Biochemist: The target is a bacterial hydrogenase maturation protease, or possibly one domain of it.

Its sequence: MGLVVKIEDLLHQKTCIVGMGNYLKRDDAAGLFVVEGLKKRGVPGGVILMNVEDVPENYAYQIAELDCDNVLIVDAVQSGGEVGSVLFGRLCEMEEIAGDYSTHKLSLALTGKILEKYHKKVWLLGIEVRDTGFGAGLSNEVNQSVRLICDLIVDYITEDQKEPVYEH

The starting minibinder, 63 residues long: MSNREKVEILYEALAKEYGEDISLSLRPDGDGLDNVVVTDESGKILKKLSKEEINEILEEAVK

Folding the sequences together gives this model.
């Protein structure tokens, strides 16, 4: 299944979207800005939004107690792709693909193992970045990708809430 | 054409060629998309589409 179809299937189930990163490290904040963008748009109920900054493991048991089946983690990655590229997959599969795809890899791996133990499926929505130097704000390329992700997610959720009841 | 529609068109065309178990990565480029990369279930890159190839798929779908 492609990015669009798999995200749509995910959003039809009870899902928690978890943004992570560091607001003081430029593009490393990309995941946090996705969740902020979704909050600003007023995403309809049924989807839980959380920002955990750069300590997702401190929230792992809190997330495990939520009434959701899926946890979508949104994070900046450095996996060798071009800046601004958006990728989606199971967190465990992403860990097998390449070495250090994120400066938060150890924290993500621990968080993912805890959540999977509590029967949550953990997914990664990654945004390829380069500029993670000290500073606030996203580069133009990464900001465009944040907007794309927010628009896609809102579009899927909004269409799912419309009548008639068929889906695509 | 919305970005959702573009992604769906790209997936359907590429899944016919590479199988339904592929994944796409992609990047916004103004009002469009570029840097579409097709990977298999193991994360192996099967194809990197040029901007011309992306546009050709999208244009064919509107005919």
């Amino acid at each position: 299944m492609g990015l669009v179809v798999k995200i749509e299937d995910l959003l039809h189930q009870k899902t928690c979207i978890v943004g992570m990163g560091n607001y003081l490290k430029r593009d490393d904040a990309a995941g946090l800005f996705v969740v902020e963008g979704l909050k600003k748009r007023g995403v309809p109920g049924g989807v839980i939004l959380m920002n955990v900054e750069d300590v997702p493991e401190n929230y792992a048991y809190q997330i495990a107690e939520l009434d959701c089946d899926n946890v979508l983690i949104v994070d900046a990655v450095q996996s060798g792709g071009e800046v601004g590229s958006v990728l989606f997959g199971r967190l465990c599969e992403m860990e097998e693909i390449a070495g250090d795809y994120s400066t938060h890899k150890l924290s993500l791996a621990l968080t993912g193992k805890i959540l999977e133990k509590y029967h949550k499926k953990v997914w990664l929505l990654g945004i390829e970045v380069r500029d993670t130097g000290f500073g606030a704000g996203l580069s133009n390329e990464v900001n465009q990708s944040v907007r794309l992700i927010c628009d896609l997610i809102v579009d899927y959720i909004t269409e799912d809430q419309k009548e008639p009841v068929y889906e695509h | 054409m919305s970005n959702r529609e573009k992604v769906e068109i790209l997936y359907e065309a590429l899944a016919k060629e590479y199988g339904e178990d592929i994944s796409l990565s992609l990047r916004p480029d103004g009002d469009g998309l570029d840097n579409v990369v097709v990977t298999d279930e193991s994360g192996k890159i099967l194809k990197k589409l040029s901007k011309e190839e992306i546009n050709e798929i999208l244009e064919e779908a509107v005919k």

Where is the site?

Structural biologist: It spans the target's N-terminal residues, a loop and strand from E82 to L87, and a helical stretch from Q144 to E159. Every structure and binding outcome here is computed, and none is measured.

Biochemist: Each round changes the parent sequence, the best binder so far. Round 1 makes R4M and L26I. Binder R4 forms salt bridges with target E8, D155 and E159 and lies against Y156. Binder L26 touches target L3 and shares a backbone hydrogen bond with V86. Should I expect binding to stay intact, or change?

Structural biologist: Change, for the worse, in the prediction, with no reliable placement on the target. Methionine gives up a positive charge facing acidic residues, and isoleucine branches closer to the paired backbone. Either could be responsible.

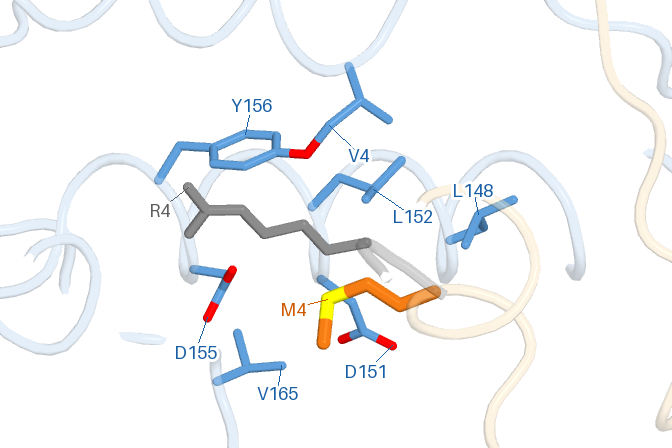
R4M near target D155 and Y156, with the old side chain gray, the new one orange and target residues blue. These views use one predicted model apiece and draw its polar contacts as dashes; only those that persist from model to model count as bonds in the text.

Biochemist: Round 2 combines L26S, at that backbone pairing, with P28S. Binder P28 rests on target Q144, S145 and L148. What's the likely effect?

Structural biologist: A predicted loss in binding, and the docking becomes uncertain. Two small polar side chains probably leave the hydrophobic surface around target L3 and L148 poorly covered.

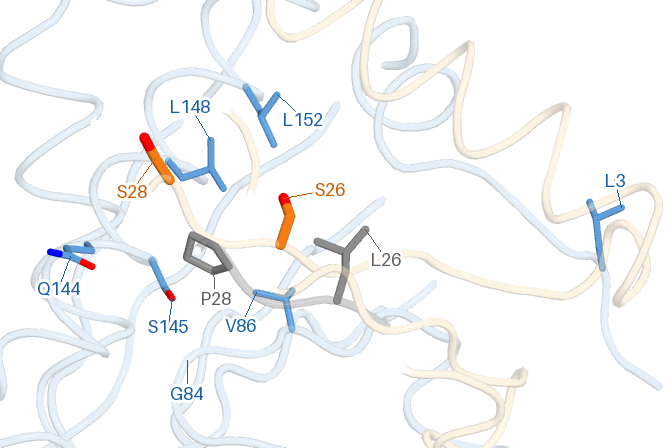
L26S and P28S near target L3, V86, S145 and L148.

Biochemist: Round 3 makes E20D, in a binder loop with no lasting target contact, and L26K, beside target L3 and V86. True or false: this costs some binding.

Structural biologist: True, binding is predicted to drop, and no dependable complex emerges. I suspect lysine's charge among hydrophobic neighbours, though E20D isn't tested separately.

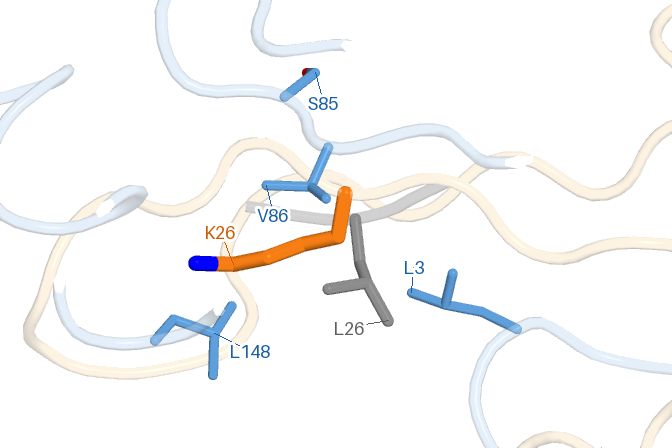
L26K overlaid on the parent's pose, near target L3, V86 and L148.

Biochemist: Round 4 makes E8S, S25F and L26W. Binder E8 touches target V4 and sits near the target's own E8, binder S25 touches target L87, and binder L26 pairs with target V86. Does this improve or spoil binding?

Structural biologist: It is predicted to spoil it, leaving the binder's position unresolved. Two large rings may crowd the strand pairing, masking any benefit from removing the repulsion between glutamates.

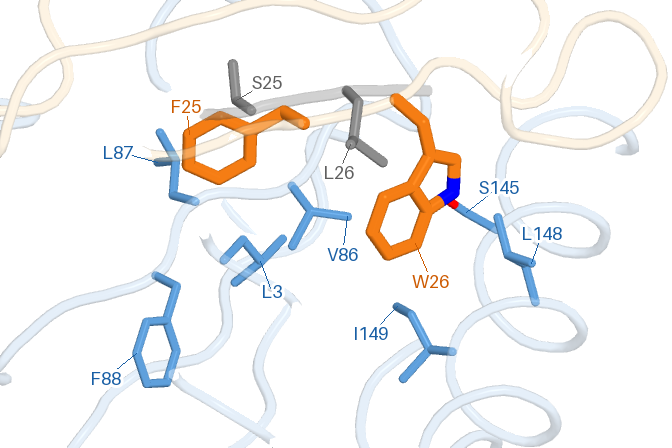
L26W and S25F near target L3, V86, L87 and L148.

Biochemist: Round 5 makes L24K and R27F. Binder L24 only grazes target L3 and V86. Binder R27 forms a salt bridge with target E82, hydrogen-bonds to the V83 backbone and lies over G84 and S85. Gain, loss or neutral?

Structural biologist: A predicted loss, with no trustworthy pose. Phenylalanine can make neither of arginine's polar interactions, and lysine puts a charge near hydrophobic residues, so both are suspects.

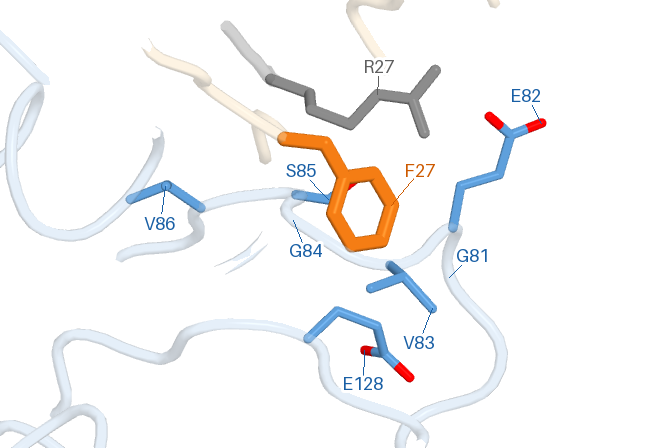
R27F overlaid on the parent's pose, near target E82, V83 and S85.

Biochemist: Round 6 pairs D21T, at a binder loop position without steady target contact, with L26R, next to target L3 and V86. How does it fare against the parent sequence?

Structural biologist: It fares worse in the model and finds no clear seat. Arginine, like lysine, may be ill suited to these greasy surroundings, although D21T could contribute.

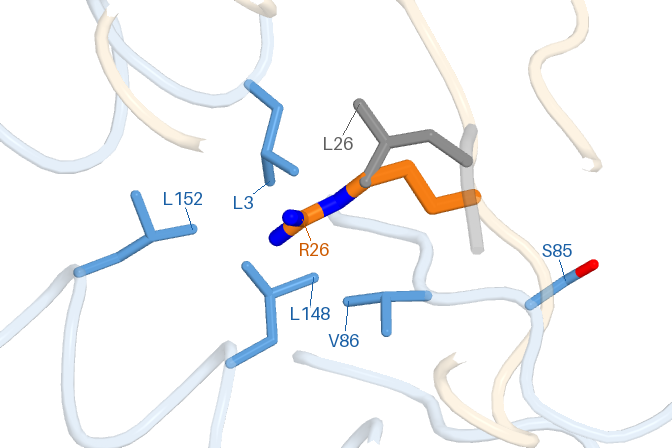
L26R overlaid on the parent's pose, near target L3, V86 and L148.

Biochemist: Round 7 makes N3R and N35Y. Binder N3 rests on target L148, while binder N35 touches target E82 and hydrogen-bonds to S85. Should I expect binding to hold, or shift?

Structural biologist: Expect a shift for the worse, with the arrangement in doubt. Arginine's charged tip may suit the leucine poorly, or tyrosine may be too long to reproduce asparagine's hydrogen bond.

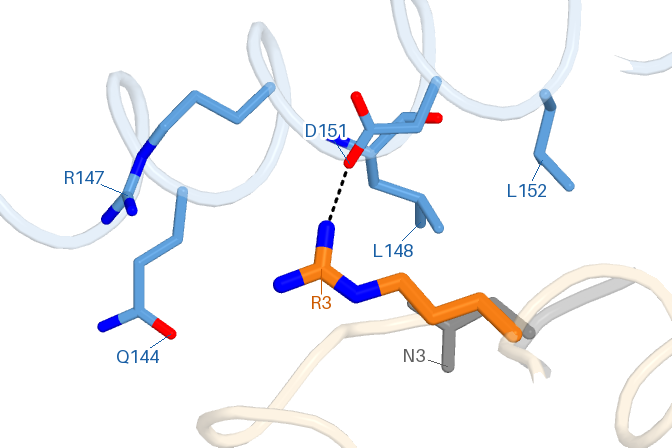
N3R near target R147, L148, D151 and L152.

Biochemist: Round 8 makes I22E and N35D. Binder I22 brushes target M1 and G2, and binder N35 lies by target E82 and S85. What's the likely effect?

Structural biologist: Binding is predicted to weaken, and no convincing complex forms. Aspartate loses asparagine's hydrogen-bond donor and brings negative charge toward target E82. That is a plausible cause, but I22E also replaces a hydrophobic side chain with an acid.

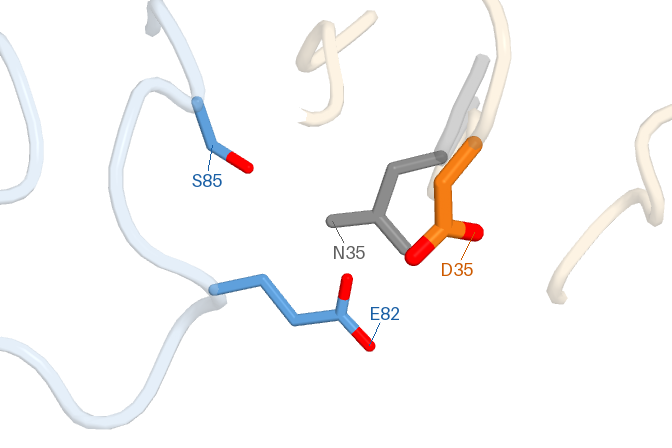
N35D overlaid on the parent's pose, near target E82 and S85.

Biochemist: Round 9 is D21W alone, where the binder's aspartate has no persistent target contact. True or false: it costs binding.

Structural biologist: True, by the prediction, and the binder no longer docks with any certainty. The contacts don't explain this. A bulky ring might disturb the binder's loop.

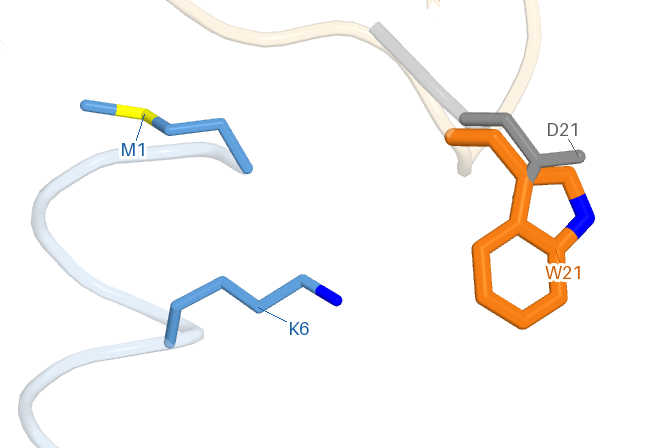
D21W near target M1 and K6.

Biochemist: Round 10 takes R27F by itself, replacing the arginine that engages target E82 and the V83 backbone. Does that help or harm binding?

Structural biologist: It is predicted to harm it, and no firm pose remains. This change is therefore enough without L24K, probably because the target's loop offers polar partners that a phenyl ring cannot satisfy.

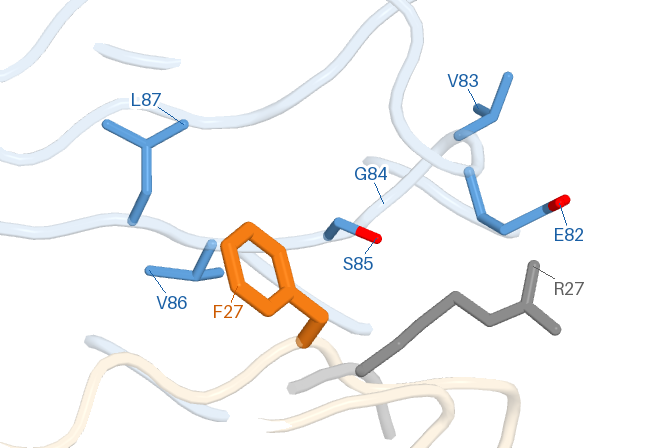
R27F near target E82, V83, G84 and S85.

Biochemist: Round 11 makes N3M, E20V and R27T. Binder N3 touches target L148, binder E20 has no regular partner, and binder R27 holds the target's E82 loop. Would you label it gain, loss or neutral?

Structural biologist: Loss, as computed, with an ill-defined interface. Threonine is polar but short and uncharged, so it probably cannot stand in for arginine. The other two changes can't be judged separately.

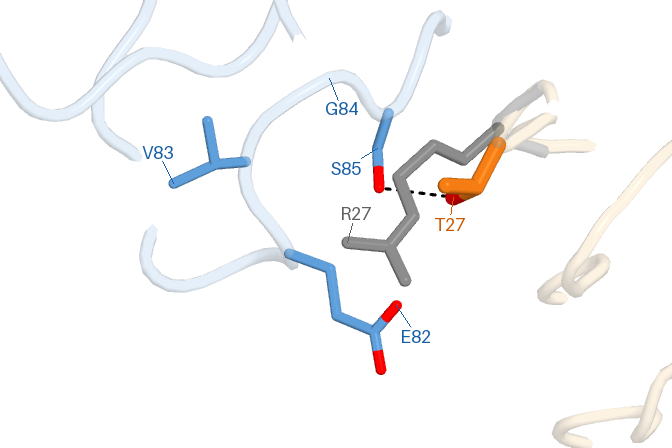
R27T near target E82, V83, G84 and S85.

Biochemist: Round 12 makes R4Y and L26I, replacing the binder's salt bridges to target E8, D155 and E159 and its leucine by target L3 and V86. How does it compare with the parent sequence?

Structural biologist: It fares worse in the prediction and has no settled position. Tyrosine, like methionine, lacks the positive charge. Both variants also carry L26I, however, so the case for that charge is only suggestive.

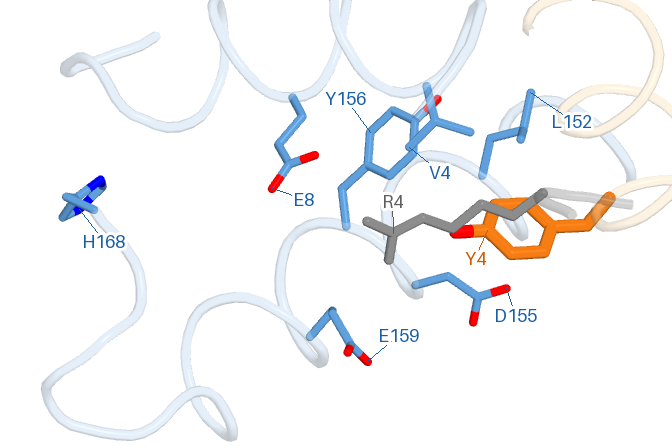
R4Y near target E8, D155, Y156 and E159.

Biochemist: Round 13 makes Y11Q and G30F. Binder Y11 lies on target M1 and G2, and binder G30 just reaches target Q144. Should I expect binding to stay intact, or change?

Structural biologist: Expect it to change for the worse, with the modelled docking unreliable. Glutamine removes an aromatic surface, while phenylalanine may strain a loop that needs glycine's flexibility.

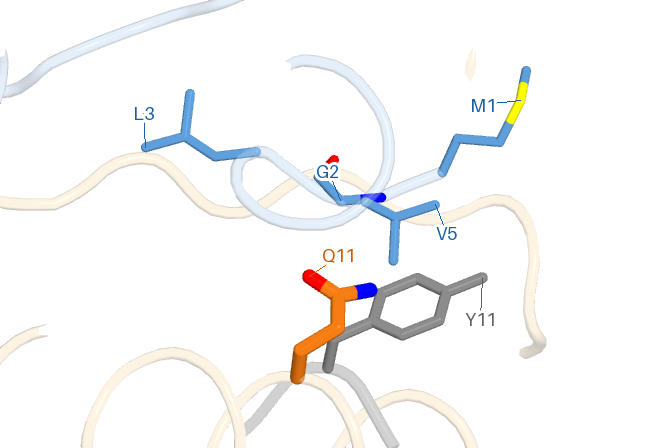
Y11Q near target M1, G2 and L3.

Biochemist: Round 14 is P28Q alone, at the proline resting on target Q144, S145 and L148. What's the likely effect?

Structural biologist: A loss in predicted binding, with no well-supported pose. Proline probably both fits compactly against the target helix and stiffens the end of the binder's strand. Glutamine, like serine earlier, lacks that ring.

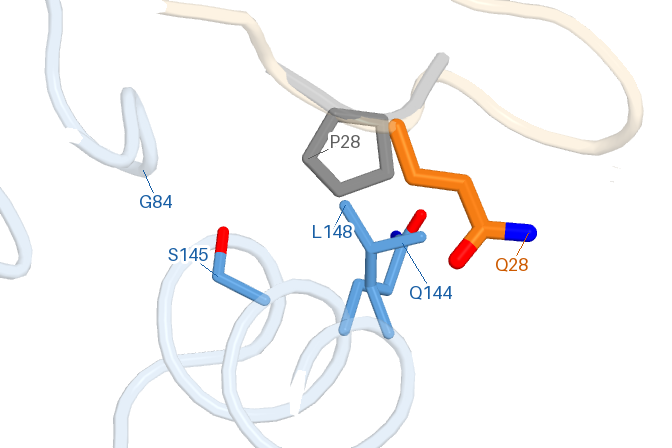
P28Q near target Q144, S145 and L148.

Biochemist: Round 15 is V62T, in the binder's second helix, with no steady target contact. True or false: it costs binding.

Structural biologist: False; it gains predicted binding and becomes the parent sequence. Binder T62 makes no steady contact either, so the cause is unclear. Elsewhere, binder N3 picks up target L152, binder G30 makes a backbone hydrogen bond to target Q144, and binder D34 comes near the like-charged target E82. Binder S25, R27 and N35 lose their packing against target L87, G84 and E82, respectively.

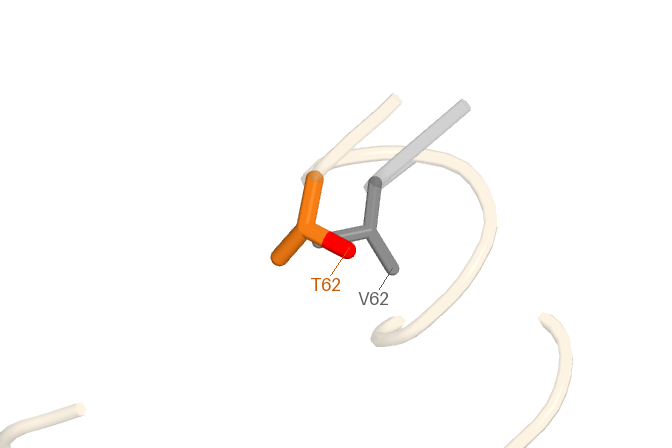
V62T, with no target residue close enough to draw.

Biochemist: Round 16 makes N3Y and R4K. Binder N3 now touches target L148 and L152. Binder R4 has salt bridges to target E8 and E159 and lies against D155, Y156 and E159. Does this improve or spoil binding?

Structural biologist: It is predicted to improve it greatly, and both changes carry forward. Binder Y3 spreads over target L148, D151 and L152. Binder K4 keeps the packing and the bridge to target E159, though not to E8, and binder D31 gains a salt bridge with target R147. A broad ring probably covers the leucines well while lysine preserves the charge, but neither change can take sole credit.

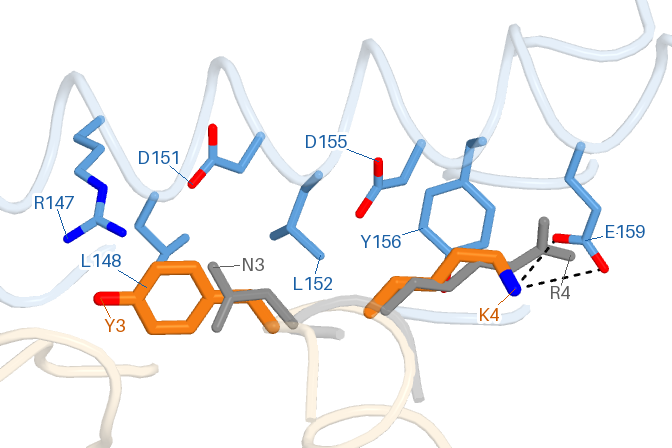
N3Y and R4K near target L148, L152, D155, Y156 and E159.

Biochemist: Round 17 makes D21E, S25I and S42N. All three binder residues make only glancing contact: D21 with target M1, S25 with target V86 and L87, and S42 with target I97. Gain, loss or neutral?

Structural biologist: A predicted gain, so all three join the parent sequence. Binder I25 nestles against target L87, binder E21 skims target G2, L3 and V4, and binder N42 still only brushes target I97. Isoleucine suits a strand and a leucine neighbour, making it the likeliest contributor, though it isn't isolated.

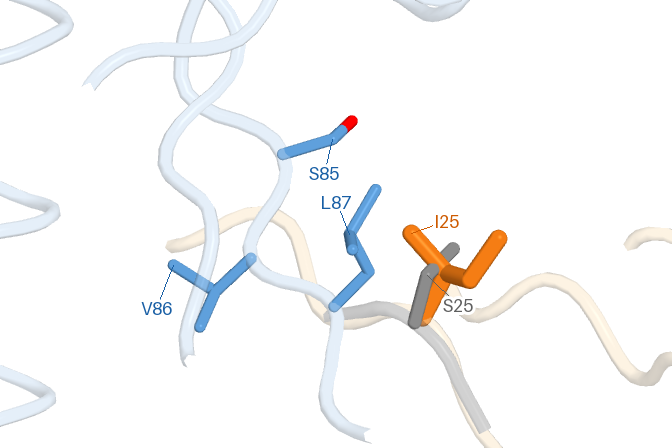
S25I near target S85, V86 and L87.

Biochemist: Round 18 makes S23G and L24V. Binder S23 lightly touches target V4, as binder L24 does target V86. How does it fare against the parent sequence?

Structural biologist: Far worse in the prediction, with no credible docking. Such light contacts don't explain so large a drop. Glycine may loosen the strand, or valine may support the binder's fold less well.

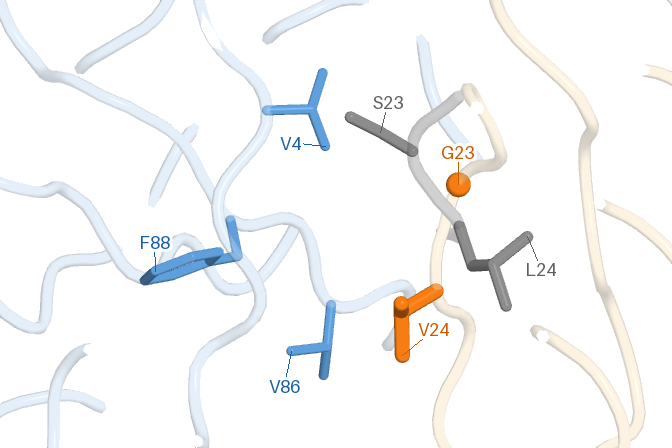
L24V and S23G overlaid on the parent's pose, near target V4, V86 and F88.

Biochemist: Round 19 makes Y3T, L26H and P28D. Binder Y3 covers target L148 and L152, binder L26 pairs with target V86 and now touches L148, and binder P28 rests on target Q144, S145 and L148. Should I expect binding to hold, or change?

Structural biologist: Expect a large change for the worse, and no definite pose. All three original side chains meet target L148, so smaller or more polar replacements probably dismantle one shared hydrophobic cluster.

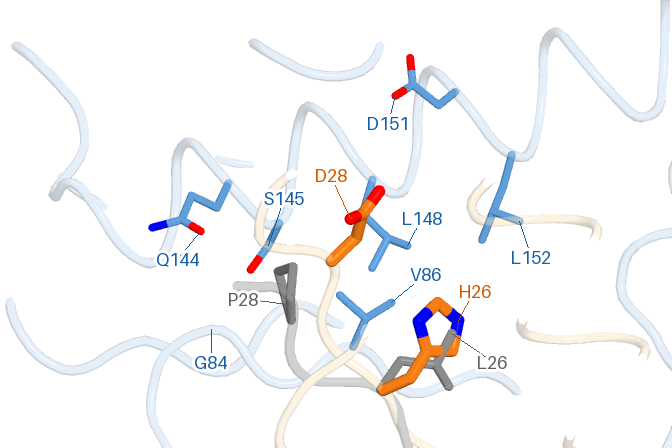
L26H and P28D overlaid on the parent's pose, near target V86, S145 and L148.

Biochemist: Which design comes out best overall?

Structural biologist: The one from round 17, carrying N3Y, R4K, D21E, S25I, S42N and V62T. Its predicted binding is far better than the start's, and its interface is modelled with confidence.

Its sequence: MSYKEKVEILYEALAKEYGEEISLILRPDGDGLDNVVVTDENGKILKKLSKEEINEILEEATK

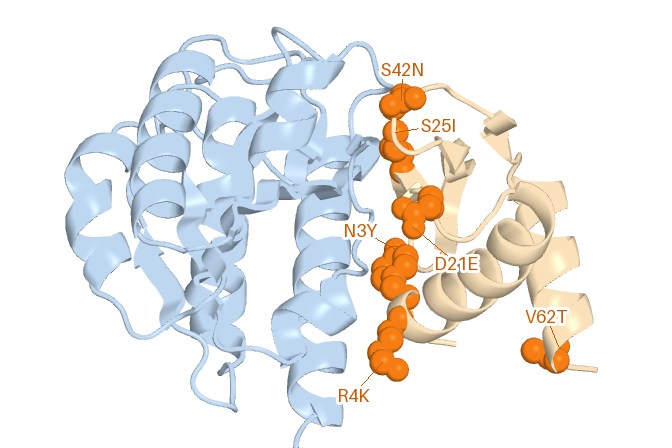
The final complex, with the target pale blue, the binder pale orange and side chains that differ from the start as orange spheres.

Biochemist: What does this target want from a binder?

Structural biologist: The predictions favor a hydrophobic cluster around target L148, made of binder Y3, L26 and P28. Beside it, they favor a strand pairing with the backbone of target V86, with binder I25 against target L87. Every variant replacing binder L26 fares worse, though each includes other changes.

Around that cluster they favor complementary polar groups. Binder K4 meets target E159, and binder D31 meets target R147, with the neighbouring binder G30 hydrogen-bonding to target Q144. Binder position 27 apparently needs a long hydrogen-bond donor such as arginine to reach the backbone of target V83. Target E82 ends up with a hydrogen bond from binder N35 and a salt bridge from binder K48.

The predictions argue against charged or oversized side chains at binder position 26, losing the positive charge at 4, an acid at 35, tryptophan at 21, and trimming 23 and 24 together. The most direct evidence at the interface favors keeping binder R27 and P28, since a single change at either is enough to lower predicted binding.